Sequence changes in a minibinder against a bacterial deaminase-reductase domain protein

The target is a bacterial bifunctional deaminase-reductase C-terminal domain-containing protein from Bacteroidota.

Target sequence: MSRTVTLYIAMSLDGYIATEDDNLDFLSQVERPGEDYGHSDFLKNIDTVIWGRRTFDIVLGFGKGVPYADKAVYVISKSRTGTEAHARYHADVVALIRQLKQQPGKGIYCDGGGQIVLELLRHRLIDRIIVSVIPQLLGSGIRLFREGAPEQEIAFKQSITYPTGLVQLWYDVKHA

Starting binder sequence: MSKETIAEVFDELLEIFPSPFFLASMFKQVEELAEMDPEEREFFLRLAREDAPEYRRRIRARIRRRR

Structure prediction before any mutation:
């Protein structure tokens, strides 16, 4: 049985994951005590996490190591190798995903960034998209969905609205 | 500011706002909170629990002043 690769990420209504200077402050407007937007339930069926190098460096800055100690964690980097803080560096996200999908296991959680998402879409390696839409227009910045992937149909699965104005959308990606 | 203080503030803030969407933006908040004296930090953490919009207004203003 093929492992499901899920993109689980937040973006502005107009499709950005960060400002041009990599500022993520717009996400804080949906902070609500006790609300994890379904993340803990989502993680129950995940055994592997794929991060970009920038997210990994930020997490390391907290001094607590990597939060997913019970899961395999890969960090995509063309310049770094080996293991750091439980996470394994890997240069080629496409090769990694294809290898993981040939093995038995639970779901694979990918949280971007935009270049990783583009590469996975170009090779038709995203199976599910769970996008949390933040009620803000950023007007410019770093796109979640960059140009360069083939057109791909998606099937609606569900939407969940929250009192903060966040709307979470679930789509399955159709593969031919 | 110590690694121990940053780690403790991160744990407290993550307990209040448990979504992973905030990890990157939370780091700036953790840095700011960790530099406060303990009494001021406790005030801000209580505010985060009780009045998140006001906490956000104040913590963002502090972060902007540093930058």
């Amino acid at each position: 049985m093929s492992r499901t690769v899920t993109l689980y990420i937040a973006m502005s209504l107009d499709g950005y994951i960060a400002t041009e200077d990599d500022n993520l402050d717009f996400l804080s407007q949906v902070e609500r005590p006790g609300e994890d937007y379904g993340h803990s339930d989502f993680l129950k069926n995940i055994d592997t996490v794929i991060w970009g190098r920038r997210t990994f460096d930020i997490v390391l800055g907290f001094g607590k190591g990597v939060p997913y100690a019970d899961k395999a964690v890969y960090v995509i980097s063309k310049s770094r190798t080996g293991t750091e803080a439980h996470a394994r560096y890997h240069a080629d996200v496409v090769a990694l995903i294809r290898q993981l999908k040939q093995q038995p296991g639970k779901g694979i959680y990918c949280d971007g960034g935009g270049q990783i998402v583009l590469e996975l879409l170009r090779h038709r390696l995203i199976d599910r998209i769970i996008v949390s839409v933040i009620p803000q227009l950023l007007g410019s910045g770093i796109r979640l969905f960059r140009e360069g992937a083939p057109e791909q149909e998606i099937a609606f699965k569900q939407s969940i609205t929250y009192p903060t104005g966040l709307v979470q959308l679930w789509y399955d990606v159709k593969h031919a | 500011m110590s690694k121990e203080t940053i780690a403790e503030v991160f744990d407290e803030l993550l307990e209040i706002f448990p979504s992973p969407f905030f990890l990157a933006s939370m780091f700036k908040q953790v840095e700011e909170l960790a530099e406060m004296d303990p009494e001021e930090r406790e005030f801000f953490l209580r505010l985060a629990r009780e009045d998140a919009p006001e906490y956000r207004r104040r913590i963002r203003a502090r972060i902007r002043r540093r930058r």

All structures are predictions, and each effect is computed by comparing modelled interfaces rather than measured.

In round 1, for the Phe17Arg variant of the starting binder, the predicted strength of binding shrinks sharply. Phe17, in the loop after the binder's first helix, lies against target Glu31, Arg32 and Pro33, whereas the arginine variant cannot be placed reliably. This stretch probably suits a flat nonpolar ring better than a positive charge beside target Arg32. The starting design remains the running best.

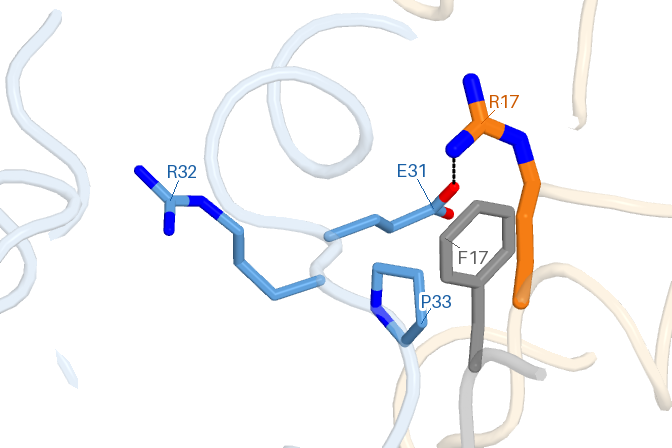
Phe17Arg beside target Glu31, Arg32 and Pro33, with the old side chain gray, the new one orange and target residues blue. Each close-up shows one of several predicted models, with close polar atoms joined by dashes; the text counts only contacts that most of the models share.

In round 2, the Phe21Gln, Val30Trp and Arg56Tyr variant is set against the running best, and its binding is predicted to be far inferior. Originally, binder Phe21 reaches target Tyr8, Ile9, Ala10, Tyr37 and Ser132, binder Val30 meets target Phe62, and binder Arg56 hydrogen-bonds to the backbone of target Ser28. The variant has no dependable placement, and no single change can be blamed.

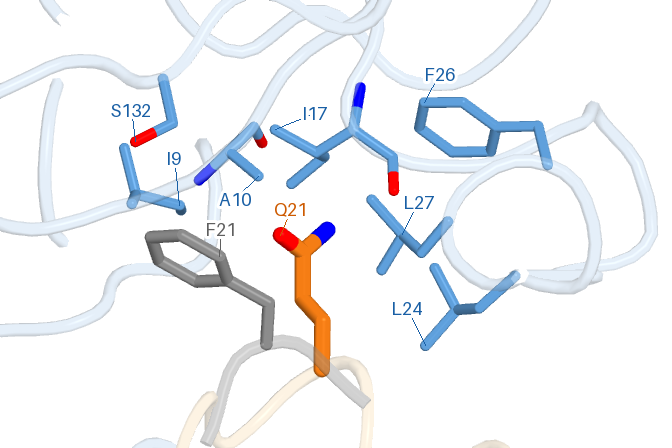
Phe21Gln, laid onto the earlier design's pose, near target Ile9, Ala10 and Ser132.

Against the running best, the Ala7Trp, Phe17Glu and Val30Tyr variant of round 3 loses heavily on predicted affinity. The replaced residues touch target Lys64, the Glu31 to Pro33 stretch and Phe62, respectively, and the new contacts are uncertain. Given round 1, losing the binder's Phe17 ring may be enough, although the two bulkier residues could contribute.

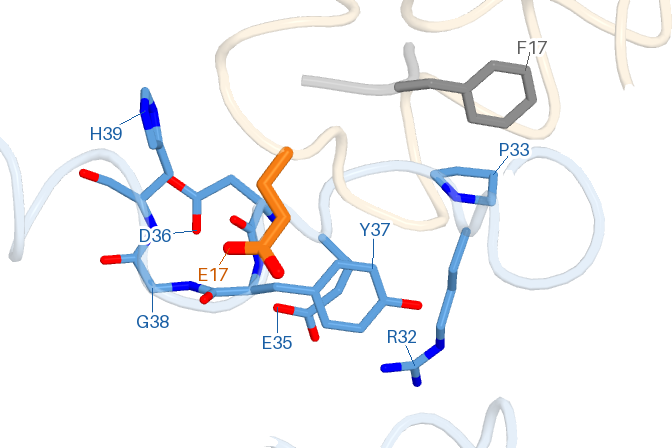
Phe17Glu, laid onto the earlier design's pose, near target Arg32, Pro33, Glu35 and Asp36.

What Phe27Glu produces in round 4 is tighter predicted binding. In the binder's second helix, the phenylalanine rests on target Gly61 and Phe62, while the glutamate lies against target Ile58 and Phe62. No salt bridge appears, so the contacts do not fully explain the gain; perhaps the glutamate's methylene groups pack while its charge faces solvent. Phe27Glu is carried forward.

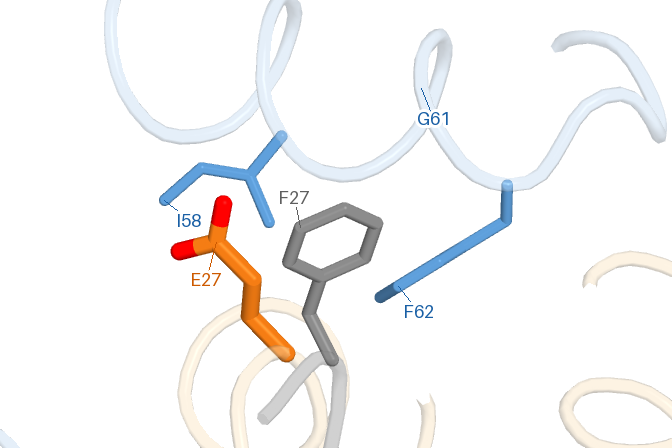
Phe27Glu with target Ile58, Gly61 and Phe62.

For the Ala24Pro variant of round 5, the predicted strength of binding persists at about the same level. Ala24, early in the binder's second helix, grazes target Leu24, Thr55 and Ile58. Proline settles on target Leu24, and binder Phe22 gains contact with target Tyr37. Helices often tolerate proline in their first turn, which may apply here. The change is not kept.

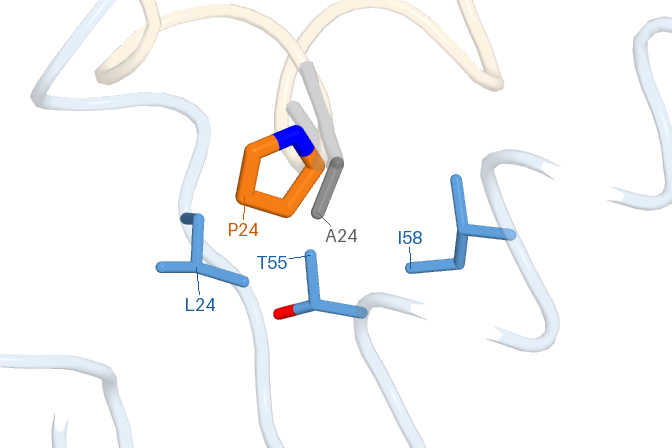
Ala24Pro with target Leu24, Thr55 and Ile58.

In round 6, the Ile16Arg, Phe22Leu and Ala48Ile variant is set against the running best, and its modelled binding is far inferior. Binder Ile16 lies on target Pro33 and shares a backbone hydrogen bond with target Gly34. Binder Phe22 covers target Leu27, Val30 and Glu31, while binder Ala48 only brushes target Pro33. The variant finds no convincing orientation, possibly because nonpolar packing is lost at both ends of the binder's loop.

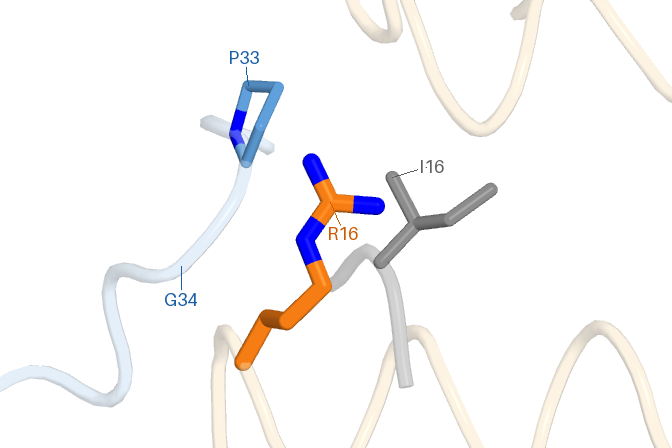
Ile16Arg, laid onto the earlier design's pose, beside target Pro33 and Gly34.

Against the running best, the Phe10Val, Phe21Trp and Ser25Met variant of round 7 loses on predicted affinity. The valine still meets target Phe62 and Lys64, the tryptophan trades target Tyr8 and Ile9 for Leu27 and Leu166, and the methionine extends beyond target Leu24 to Leu27, Ser28 and Glu31. Binder Ser19 leaves target Asp36, so the added bulk may displace the loop.

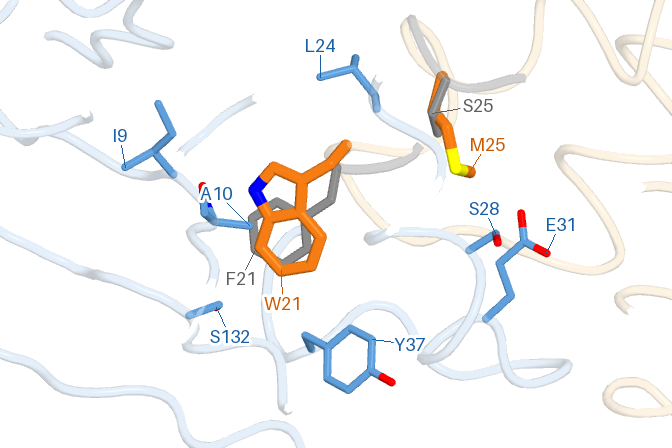
Phe21Trp and Ser25Met with target Ala10, Leu24, Ser28, Glu31, Tyr37 and Ser132.

What Phe10Ile, Ser19Val and Met26Val produce in round 8 is weaker predicted binding. The isoleucine keeps target Phe62 and Lys64, binder Val19 adds target Tyr37, and binder Val26 closes on target Phe62. However, binder Phe21 loses target Ile9, and binder Val30 loses target Phe62. As in round 7, a branched aliphatic residue may be a poor substitute for the binder's Phe10 ring, though neither round isolates this.

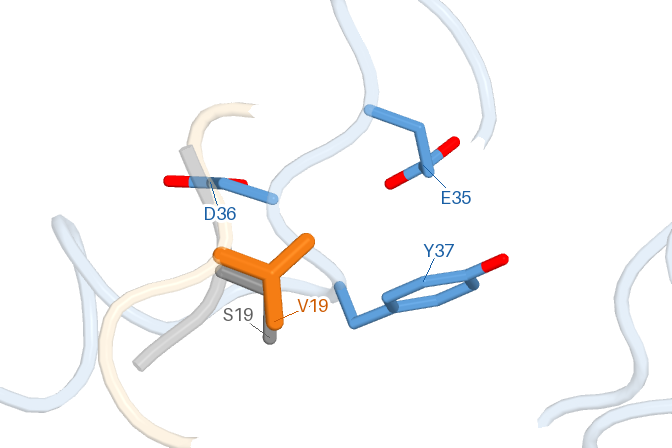
Ser19Val with target Glu35, Asp36 and Tyr37.

For the Pro20Gly, Phe21Gln and Arg60Leu variant of round 9, the predicted strength of binding grows. The glycine eases off target His39, and the glutamine keeps target Tyr8 while hydrogen-bonding to Ser132. The leucine exchanges hydrogen bonds with target Asp25 and Ser28 for packing against Asp25. Binder Ser19 gains a hydrogen bond to the target Asp36 backbone, suggesting that glycine lets the loop resettle. Phe21Gln also appears in round 2, so the accompanying changes evidently matter. All three are carried forward.

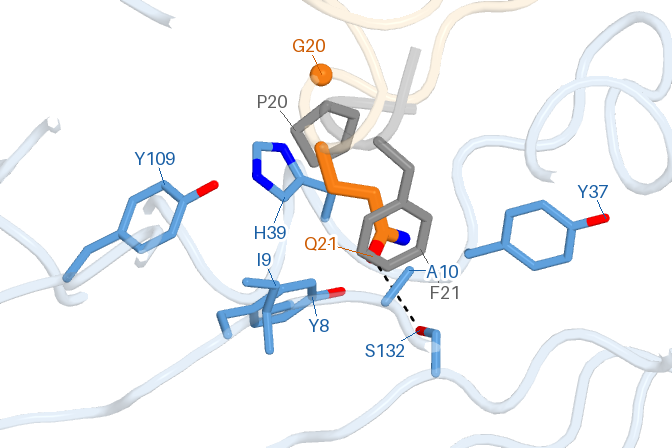
Phe21Gln and Pro20Gly with target Tyr8, Tyr37, His39 and Ser132.

In round 10, the Ile6Val, Asp11Asn and Phe17Trp variant is set against the new running best, and its computed binding is far inferior. Valine shortens a side chain resting on target Phe62, asparagine removes the charge behind a salt bridge to target Lys64, and tryptophan enlarges the ring beside target Pro33. No reliable complex emerges to separate these effects.

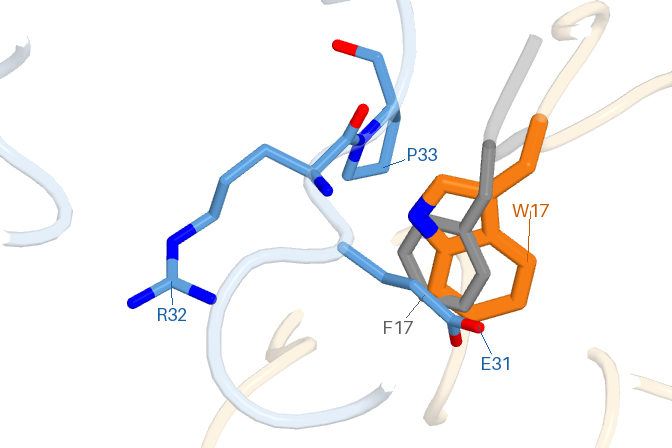
Phe17Trp with target Glu31, Arg32 and Pro33.

Against the running best, the Ser19Ala, Glu27Ile and Ala48Ile variant of round 11 loses greatly on predicted affinity. It gives up the serine bonded to target Asp36 and the glutamate beside target Ile58 and Phe62, and its placement is uncertain. Either loss could matter, as could crowding near target Pro33 from Ala48Ile, a change shared with round 6.

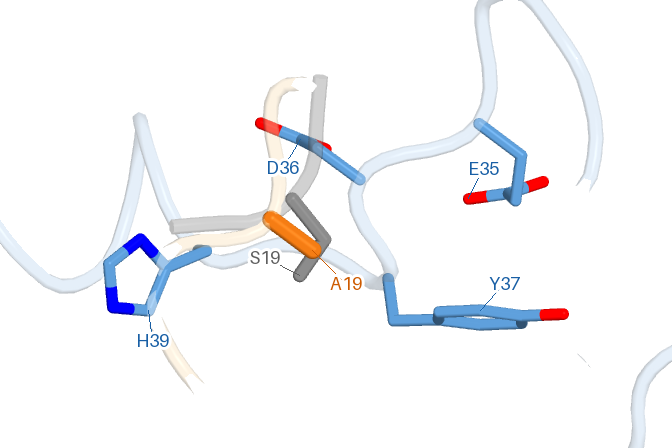
Ser19Ala with target Glu35, Asp36, Tyr37 and His39.

What Leu23Met, Lys28Pro and Ala52Pro produce in round 12 is tighter predicted binding. Binder position 23 shifts from target Val59 to Pro67, binder Pro28 stays peripheral near target Asp25, and binder Pro52 firms up a glancing contact with target Pro33. Binder Arg67 gains a salt bridge to target Asp25. Together these additions may outweigh the lost hydrogen bond from binder Gln21 to target Ser132. All three changes are carried forward.

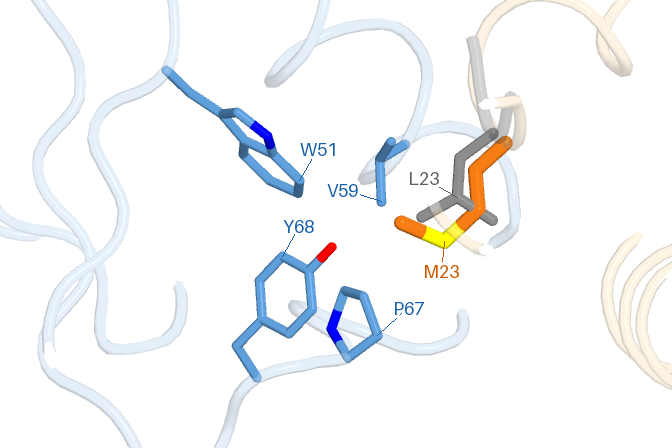
Leu23Met with target Trp51, Val59, Pro67 and Tyr68.

For the Asp11Arg, Pro18Asn and Gln29Tyr variant of round 13, the predicted strength of binding shrinks sharply. The arginine forfeits the salt bridge to target Lys64 and finds no stable partner. The asparagine bonds to target Asp36 but leaves Gly34 and Glu35, and binder Ser19 loses its hold on target Asp36. The tyrosine bonds to target Asp25 and Ser28 instead of Glu31. The new hydrogen bonds apparently cannot replace the charge pair and loop packing.

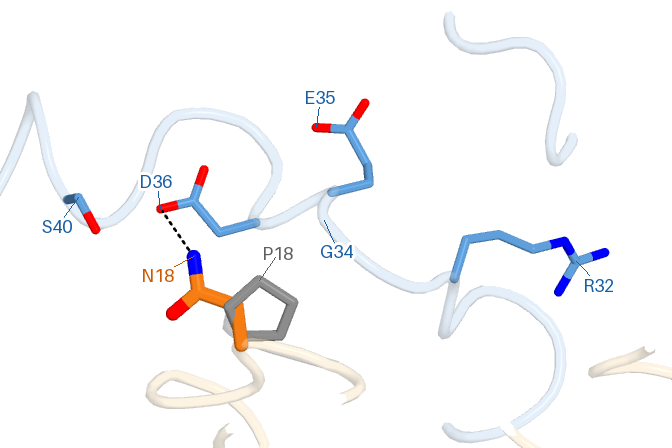
Pro18Asn with target Gly34, Glu35 and Asp36.

In round 14, the Met26Ile, Arg49Glu and Arg56Leu variant is set against the running best, and its predicted binding is far inferior. Binder positions 26 and 49 remain marginal contacts. The leucine still touches target Ser28 but loses the hydrogen bond to it and the packing against target Gln29, while the binder's own Gln29 switches from target Glu31 to Ser28. Losing two positive charges near an acidic target surface may also hurt.

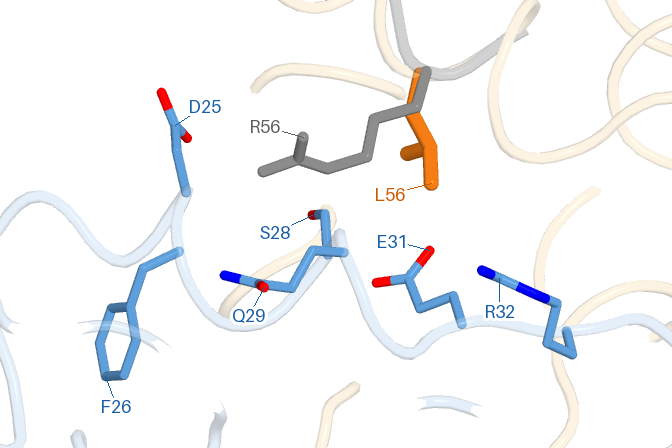
Arg56Leu with target Asp25, Ser28, Gln29 and Glu31.

Against the running best, the Phe17Trp, Gly20His and Val30Met variant of round 15 loses heavily on predicted affinity. The tryptophan retains target Glu31, Arg32 and Pro33, the methionine retains target Phe62, and the histidine leans on target Tyr68, which glycine only skims. The contacts do not explain the loss.

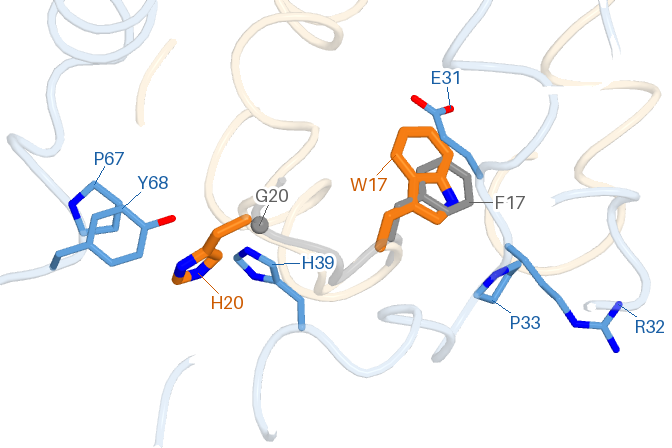
Phe17Trp and Gly20His with target Glu31, Arg32, Pro33, His39 and Tyr68.

The overall best is the round 12 design, carrying Pro20Gly, Phe21Gln, Leu23Met, Phe27Glu, Lys28Pro, Ala52Pro and Arg60Leu. Its interface is modelled with confidence, and it is predicted to bind far better than the start.

Final binder sequence: MSKETIAEVFDELLEIFPSGQFMASMEPQVEELAEMDPEEREFFLRLAREDPPEYRRRILARIRRRR

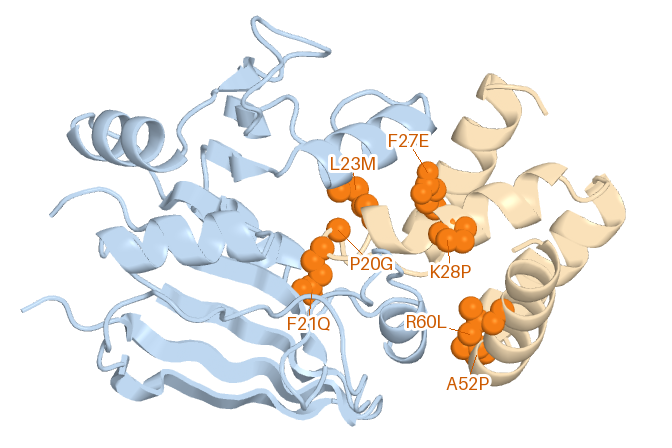
The final complex, with the target pale blue, the binder pale orange and side chains that differ from the start as orange spheres.

The predictions favor a binder loop fitted closely along target Glu31 to Tyr37. Binder Phe17 has the clearest support, since every variant replacing it fares far worse, including one with no other change. Grouped changes suggest keeping nonpolar Ile16, Pro18 and Phe22 and hydrogen-bonding Ser19 around it, with flexible Gly20 beside polar Gln21.

Around target Phe62 and Lys64, the predictions favor binder Glu27, the only gain isolated, and more tentatively aromatic Phe10, acidic Asp11 and compact Val30. Elsewhere they favor binder Met23 against target Pro67, binder Pro52 against target Pro33, and binder Arg56 bonded to target Ser28. They argue against removing the charge at binder position 11 or 56, enlarging positions 30 or 48, and adding contacts at the expense of the loop's fit.